# Side-chain variants of an antibody Fv against mouse Rbm12b1

The target was mouse RNA-binding protein 12B-A (Rbm12b1).

Target sequence: FYVHLKNLSLNTNKRDLRNLFRDTDLTNDQIKFVYKDERRTRYAFVMFKNQKDYNTALGLHKTVLQYRPVLIDPVSR

Starting Fv, numbered sequentially along each chain: VH: QVQLVQSGAEVKKPGASVKVSCKGSGYTFNDYFMHWVRQAPGQRLEWIGEINPSSGWTSYNQKFKGRVTLTVDISASTAYMELSSLRSEDTAVYYCARDEGYYDAFDIWGQGTLVTVSS VL: DVVMTQSPLSLPVTPGEPASISCRSSQSLVWSDDNTHLNWYLQKPGQSPQLLIYGVSNRFSGVPDRFSGSGSGTDFTLKISRVEAEDVGVYYCMQYTRYPYTFGQGTKVEIK

A model of the two together, with the target as the first chain:
């Protein structure tokens, strides 16, 4: 179960995302920031191990993190 | 109001260096990449490089690598571009431009700084 | 480097008439995120460039709806449905997909 995070602050780290998703069982290996040729972007992918956590994460769409509303979209693989 | 204000015009001799400043205001300076772009008279826009102000990470157009250095002073909300070993071909207007990052485009541009290199 | 080729390079237009500008890239501009990073900028006389269109077809805030962008892959078009006097200047396409980022030659739009 993957979500695509968009509009992240360039200052956001994995600890910030664990805190955002604190009602889920999320570990650092489930979080991957997107880079464009080593260039930091505002995107990340997060894998959730179950439907409950995945639905919880989608419900946080537009939550403000570091002055930016985080966009959280389902990933179609 | 979001603004990028650049330092004034410069006249330099070949072989000298120039350092152009770009002060950002009205936004969180270190949350946006800063790009530098130049335009020689009658020529197209040319990308020079970019800097992530929060980390200092840079990427340069290889054409300028070795002669260009991008830096920031976060406390002053100011980006700098230094170009060394100037040649007459470096005569151009130099722009800073903010990368919005969500749109993947340059949404705010400085007013430009004319650098003239002549003997 | 990705070469961006615009045509025409000069476009005299009668006010109220449509204008169309072509931009072609030497490589596909689709990135691994499935987005196409092709932007259009207008540089009015004596001014800095300003963003018109991002991601092929999205108008930036405050850009009139007479401007539209289209295209895919390597072929892109900017259209102005009815040119106004304030639209004069040089239009640049820019690819934001691959280092180094590159611009087209520019298309000078002027009133004839």
């Amino acid at each position: 179960f993957y979500v695509h995070l968009k509009n992240l602050s360039l200052n956001t780290n994995k600890r910030d995302l664990r805190n955002l998703f604190r009602d889920t069982d999320l570990t650092n290996d489930q979080i991957k920031f997107v880079y464009k040729d080593e260039r930091r972007t505002r995107y990340a992918f997060v894998m959730f191990k179950n439907q409950k956590d995945y639905n919880t994460a989608l419900g946080l769409h537009k939550t403000v993190l570091q002055y930016r509303p985080v966009l959280i979209d389902p990933v179609s693989r | 109001q979001v603004q990028l204000v650049q330092s004034g015009a410069e006249v330099k001799k070949p072989g000298a260096s120039v350092k152009v400043s770009c002060k950002g205001s009205g936004y969180t300076f270190n949350d946006y990449f800063m790009h530098w772009v130049r335009q020689a008279p009658g020529q197209r826009l040319e990308w020079i490089g970019e800097i992530n102000p929060s980390s200092g990470w840079t990427s340069y157009n290889q054409k300028f690598k070795g002669r260009v250095t991008l830096t920031v002073d976060i406390s002053a909300s100011t980006a700098y571009m230094e170009l060394s070993s100037l040649r007459s071909e470096d005569t151009a207007v130099y722009y800073c431009a903010r990368d919005e990052g969500y749109y993947d485009a340059f949404d705010i541009w400085g007013q430009g700084t004319l650098v003239t290199v002549s003997s | 480097d990705v070469v961006m080729t615009q045509s025409p390079l000069s476009l005299p237009v009668t006010p109220g008439e449509p204008a169309s500008i072509s931009c072609r890239s030497s490589q596909s501009l689709v990135w691994s995120d499935d987005n196409t990073h092709l932007n259009w900028y207008l540089q009015k006389p004596g001014q800095s460039p300003q963003l018109l269109i991002y991601g092929v077809s999205n108008r930036f805030s405050g850009v009139p709806d007479r401007f539209s962008g289209s295209g895919s892959g390597t072929d892109f078009t900017l259209k102005i449905s009815r040119v106004e006097a304030e639209d004069v200047g040089v239009y640049y396409c820019m690819q934001y997909t691959r280092y180094p980022y590159t611009f087209g030659q520019g298309t000078k739009v002027e009133i004839k």

All structures and binding changes described here were predicted by computation, not observed in experiments.

## Light-chain CDR1 and target Lys36

Tyrosine in place of light-chain His37 was predicted to improve binding, and this variant became the current lead. The starting Fv could not be placed reliably on the target, whereas the variant adopted a defined arrangement with Tyr37 against target Lys36. The larger ring may have offered a better surface for the lysine's aliphatic stem.

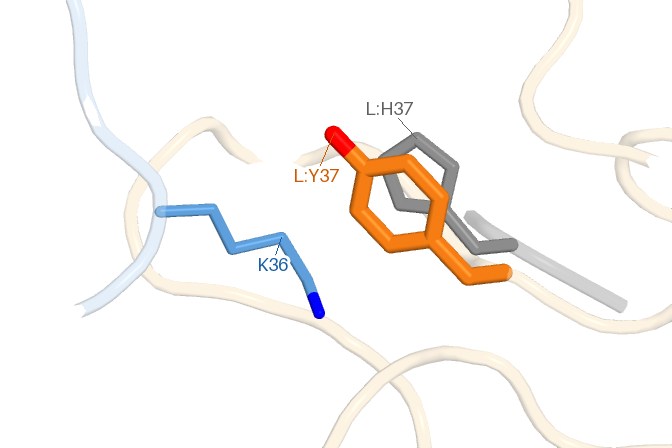
Tyrosine in place of light-chain His37 beside target Lys36, with the old side chain gray, the new one orange and the target blue. Here and below, any dashes link polar atoms that lie close in one sampled model; the text follows the consensus of the predictions, so the two can differ.

Methionine in place of light-chain Trp31 was computed to be strongly unfavorable. The tryptophan had rested against target Lys36 and Asp37, and without it no dependable complex emerged. A flexible thioether was probably a poor substitute for the broad, rigid indole.

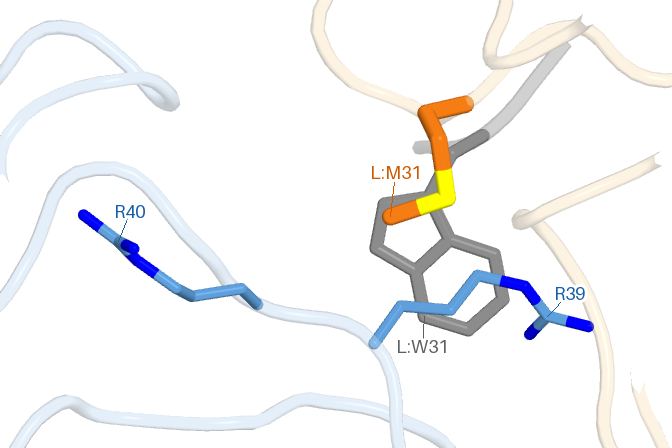
Methionine in place of light-chain Trp31, with the earlier binder overlaid on the new pose and target Arg39 and Arg40 shown.

## The heavy-chain loops and target Arg39 and Arg68

A variant with valine in place of heavy-chain Asn30 and tyrosine in place of heavy-chain Glu100 was predicted to impair binding severely. Asn30 had hydrogen-bonded to target Asn11, while Glu100 had formed a salt bridge with target Arg68 and a backbone hydrogen bond to target Arg42. The variant's placement was uncertain. Valine lacks a polar side chain and tyrosine a negative charge, so either swap could have contributed.

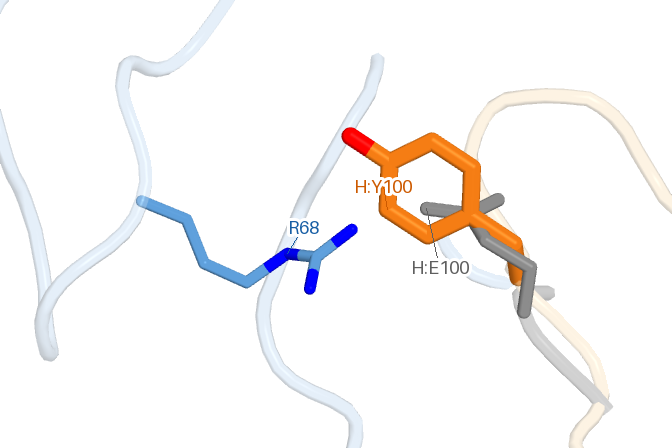
Tyrosine in place of heavy-chain Glu100, shown with target Arg68.

Tyrosine in place of heavy-chain Trp57 was computed to be highly unfavorable. The indole had lain against target Glu38 and Arg39, and the tyrosine variant had no well-defined binding mode. Aromatic character alone was apparently insufficient, perhaps because a single ring covered less of these long side chains.

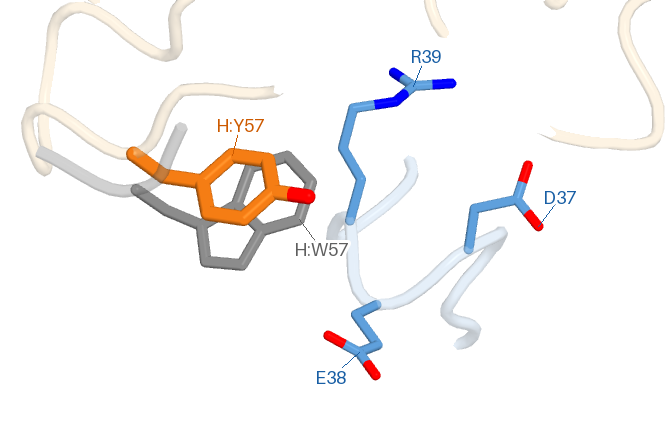
Tyrosine in place of heavy-chain Trp57, shown with target Asp37, Glu38 and Arg39.

Histidine in place of heavy-chain Glu100 was predicted to impair binding greatly. The swap removed the carboxylate that had paired with target Arg68, and the complex could no longer be modelled with confidence. Together with the tyrosine variant, this suggested that an acid suited these arginine-rich surroundings better than a ring.

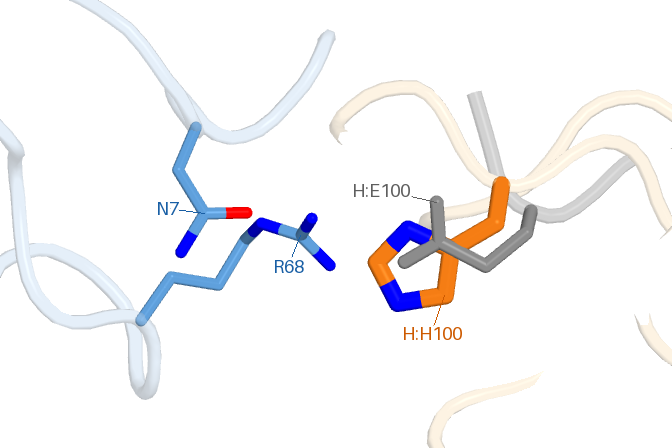
Histidine in place of heavy-chain Glu100, shown with target Asn7 and Arg68.

## Around target Asn11, Lys36 and Arg39

Threonine in place of heavy-chain Asn30, combined with glycine in place of light-chain Tyr96, was computed to be favorable, and both swaps entered the current lead. Thr30 preserved the hydrogen bond to target Asn11. Gly96 kept the backbone hydrogen bond to target Lys36 but gave up the tyrosine's bond to target Arg39.

Elsewhere, heavy-chain Asp104 gained a salt bridge with target Lys36. Heavy-chain Tyr102 left target Leu71 to lie against Arg42 and hydrogen-bond to Asn7, while heavy-chain Glu100 lost its backbone bond to Arg42. Removing a bulky ring may have let heavy-chain CDR3 settle differently, although neither swap was tested alone.

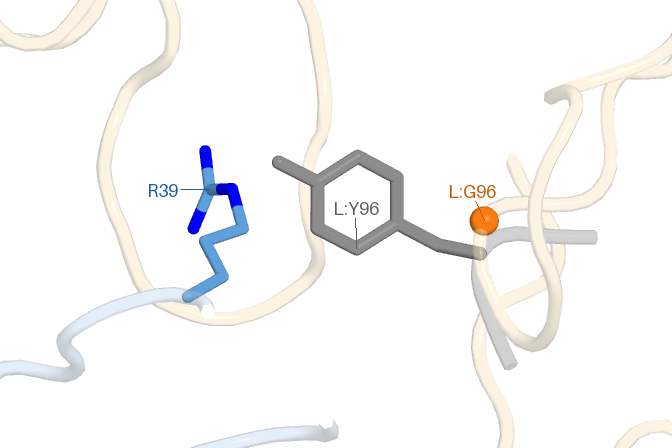
Glycine in place of light-chain Tyr96, shown with target Arg39.

Leucine in place of light-chain Tyr37 was predicted to impair binding sharply. With the ring that had supported target Lys36 gone, no reliable arrangement was found. The position seemed to need the reach or flat face of tyrosine more than simple hydrophobicity.

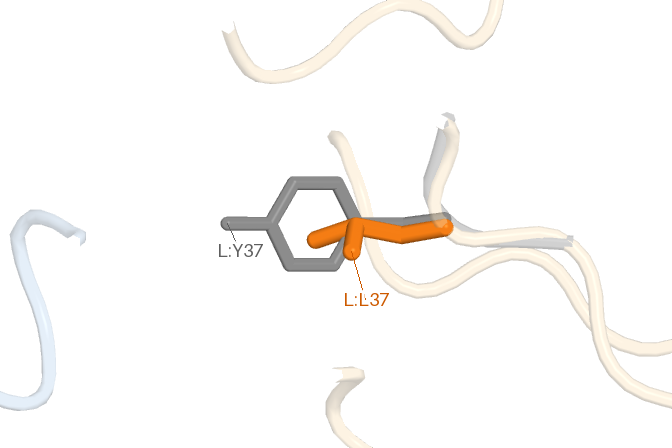
Leucine in place of light-chain Tyr37, with the earlier binder overlaid on the new pose and no target residue near enough to draw.

Asparagine in place of heavy-chain Thr30, together with aspartate in place of light-chain Tyr101, was computed to be strongly unfavorable. Thr30 had bonded to target Asn11, and Tyr101 had only grazed target Lys36 and Arg39; the variant gave no trustworthy structure. Because asparagine had made the same bond earlier, the aspartate was the likelier cause, though the tyrosine's sparse contacts did not explain so large an effect.

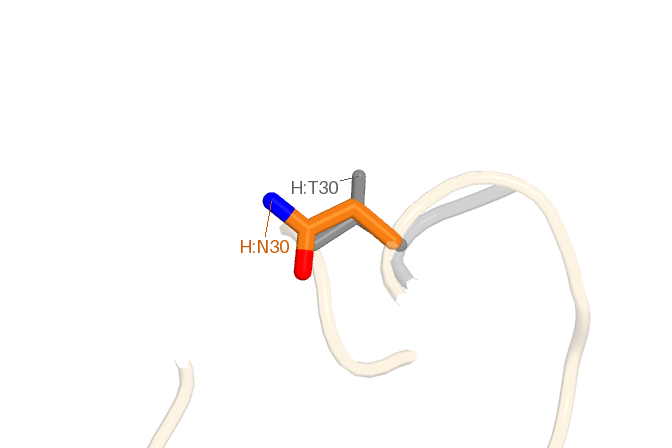
Asparagine in place of heavy-chain Thr30, with the earlier binder overlaid on the new pose and no target residue within drawing range.

## Heavy-chain CDR3 and target Asn7

Tryptophan in place of heavy-chain Tyr102 was predicted to impair binding. The tyrosine had hydrogen-bonded to target Asn7 and leaned against Arg42 and Tyr43, whereas tryptophan merely brushed Asn7. Light-chain Tyr99 gained contact with target Arg39, but light-chain Trp31 lost contact with target Asp37, and light-chain Thr97 lost its backbone bond to target Lys36. The bulkier indole, lacking a hydroxyl, presumably fitted this polar site less well.

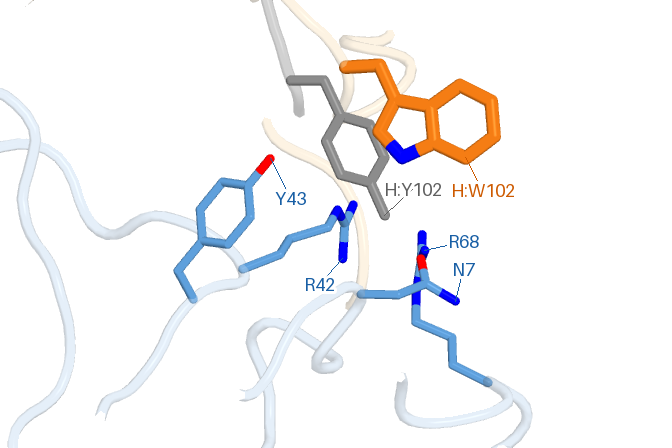
Tryptophan in place of heavy-chain Tyr102, shown with target Asn7, Arg42, Tyr43 and Arg68.

## Heavy-chain CDR1 and CDR2 along the target loops

Tyrosine in place of heavy-chain Phe33 and arginine in place of heavy-chain Ser59 were jointly predicted to improve binding, and both were carried into the current lead. Tyr33 retained the ring's contacts with target Leu10 and Arg39 and added a hydrogen bond to the backbone of Arg40. Ser59 had made no consistent contact, but Arg59 reached the backbone of target Asp37 with a hydrogen bond.

Heavy-chain Glu100 also recovered its backbone bond to target Arg42. Packing was lost between heavy-chain Glu50 and target Arg39 and between heavy-chain Trp57 and target Glu38, as was the backbone bond from light-chain Thr97 to target Lys36. The new bonds plausibly outweighed these losses, but the share of each swap remained unresolved.

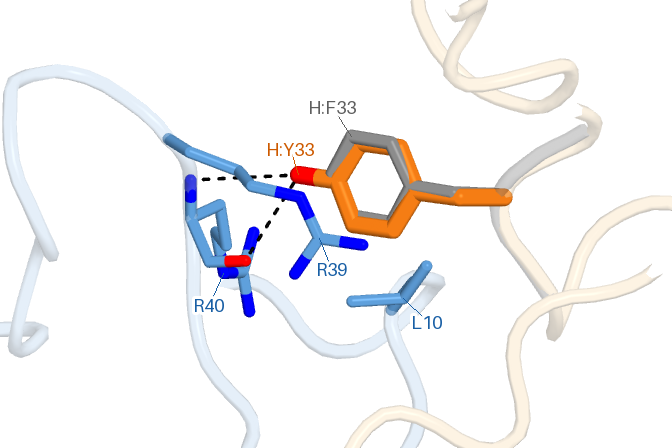
Tyrosine in place of heavy-chain Phe33, shown with target Leu10, Arg39 and Arg40.

Serine in place of heavy-chain Arg59, paired with threonine in place of light-chain Tyr37, was computed to be very unfavorable. Serine lost the bond to target Asp37, and threonine scarcely reached target Lys36. Light-chain Trp31 shifted from target Asp37 to Thr41, and heavy-chain Asp31 stopped packing against target Arg68, although heavy-chain Glu50 and Trp57 regained their earlier packing. Both new side chains appeared too short, and their effects could not be separated.

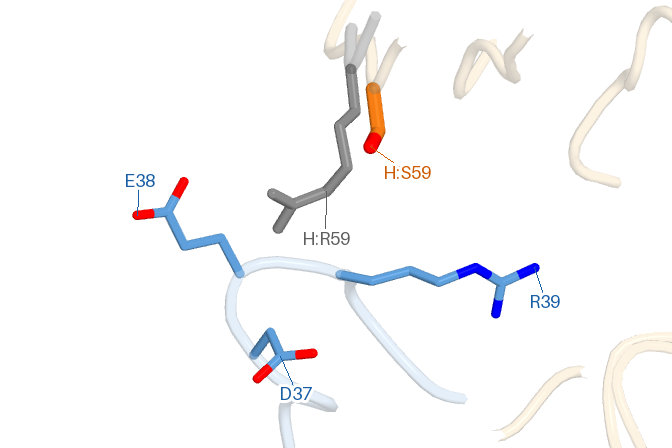
Serine in place of heavy-chain Arg59, shown with target Asp37, Glu38 and Arg39.

Serine in place of heavy-chain Tyr33 was predicted to impair binding severely. It made only marginal contact with target Leu10 and Arg39 and no bond to Arg40. Heavy-chain Asp31 also lost its bond to the target Leu10 backbone and its packing against Arg68. New contacts from heavy-chain His35, Glu50 and Ser54 evidently did not compensate, suggesting that the hydroxyl needed a ring to position it and fill the space.

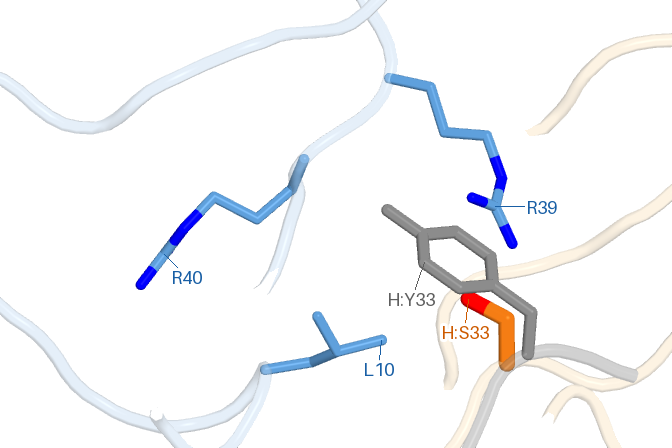
Serine in place of heavy-chain Tyr33, shown with target Leu10, Arg39 and Arg40.

The combination of glutamine in place of heavy-chain Tyr33 and tryptophan in place of heavy-chain His35 was computed to be highly unfavorable. Tyr33 had engaged target Leu10, Arg39 and Arg40, while His35 had only skimmed Arg39. No convincing complex was obtained, so loss of the ring, crowding by tryptophan, or both could have been responsible.

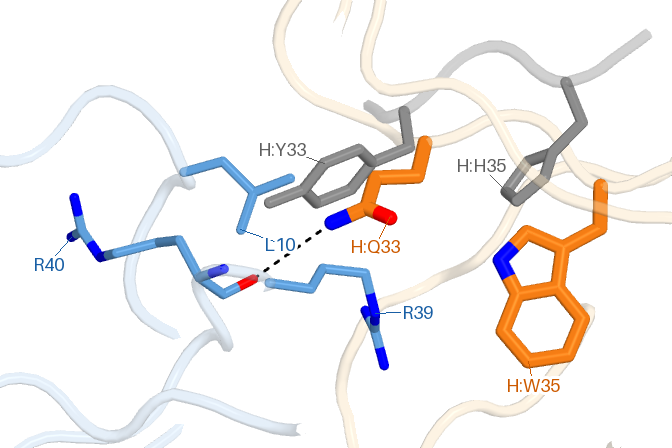
Glutamine in place of heavy-chain Tyr33 and tryptophan in place of heavy-chain His35, shown with target Leu10, Arg39 and Arg40.

Valine in place of heavy-chain Asp31 was predicted to impair binding. Valine still sat against target Ser9 and Arg68, and its backbone bonded to target Leu10 and Arg42. However, the hydrogen bond to Ser9 and the salt bridges with Arg42 and Arg68 disappeared, as did the backbone bond from heavy-chain Glu100 to Arg42. The lost charge probably mattered more than the contacts gained by heavy-chain Thr28, His35 and Glu50.

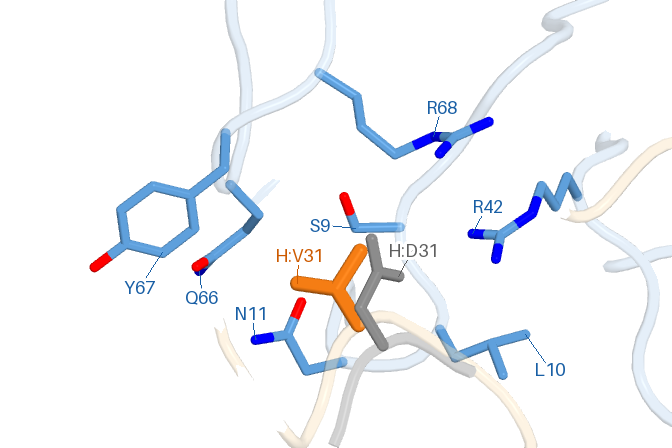
Valine in place of heavy-chain Asp31, shown with target residues including Ser9, Leu10, Arg42 and Arg68.

## The whole interface

The best design carried heavy-chain Thr30, Tyr33 and Arg59 with light-chain Tyr37 and Gly96. It was predicted to bind far better than the starting Fv, and its interface was modelled with moderate confidence.

Its sequence was: VH: QVQLVQSGAEVKKPGASVKVSCKGSGYTFTDYYMHWVRQAPGQRLEWIGEINPSSGWTRYNQKFKGRVTLTVDISASTAYMELSSLRSEDTAVYYCARDEGYYDAFDIWGQGTLVTVSS VL: DVVMTQSPLSLPVTPGEPASISCRSSQSLVWSDDNTYLNWYLQKPGQSPQLLIYGVSNRFSGVPDRFSGSGSGTDFTLKISRVEAEDVGVYYCMQGTRYPYTFGQGTKVEIK

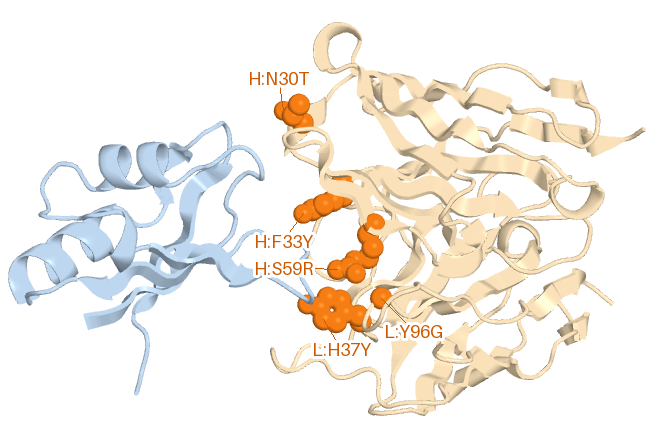
The final complex, with the target pale blue, the binder pale orange and side chains that differ from the start as orange spheres.

The predictions favored acids facing this target's basic loops: heavy-chain Asp31 at target Arg42 and Arg68, and heavy-chain Glu50, Asp99 and Asp104 around target Arg39, with Asp104 also reaching Lys36. They likewise favored retaining heavy-chain Glu100.

The preferred rings were specific to each site: tryptophan at light-chain 31 and heavy-chain 57, tyrosine at light-chain 37 against target Lys36, and hydrogen-bonding tyrosines at heavy-chain 33 and 102. Heavy-chain Thr30, heavy-chain Arg59 and light-chain Gly96 were supported only as parts of paired swaps. The predictions argued against neutralizing the tested acids, shrinking these aromatics, enlarging heavy-chain Tyr102, or assuming that any added acid near a basic target residue would help.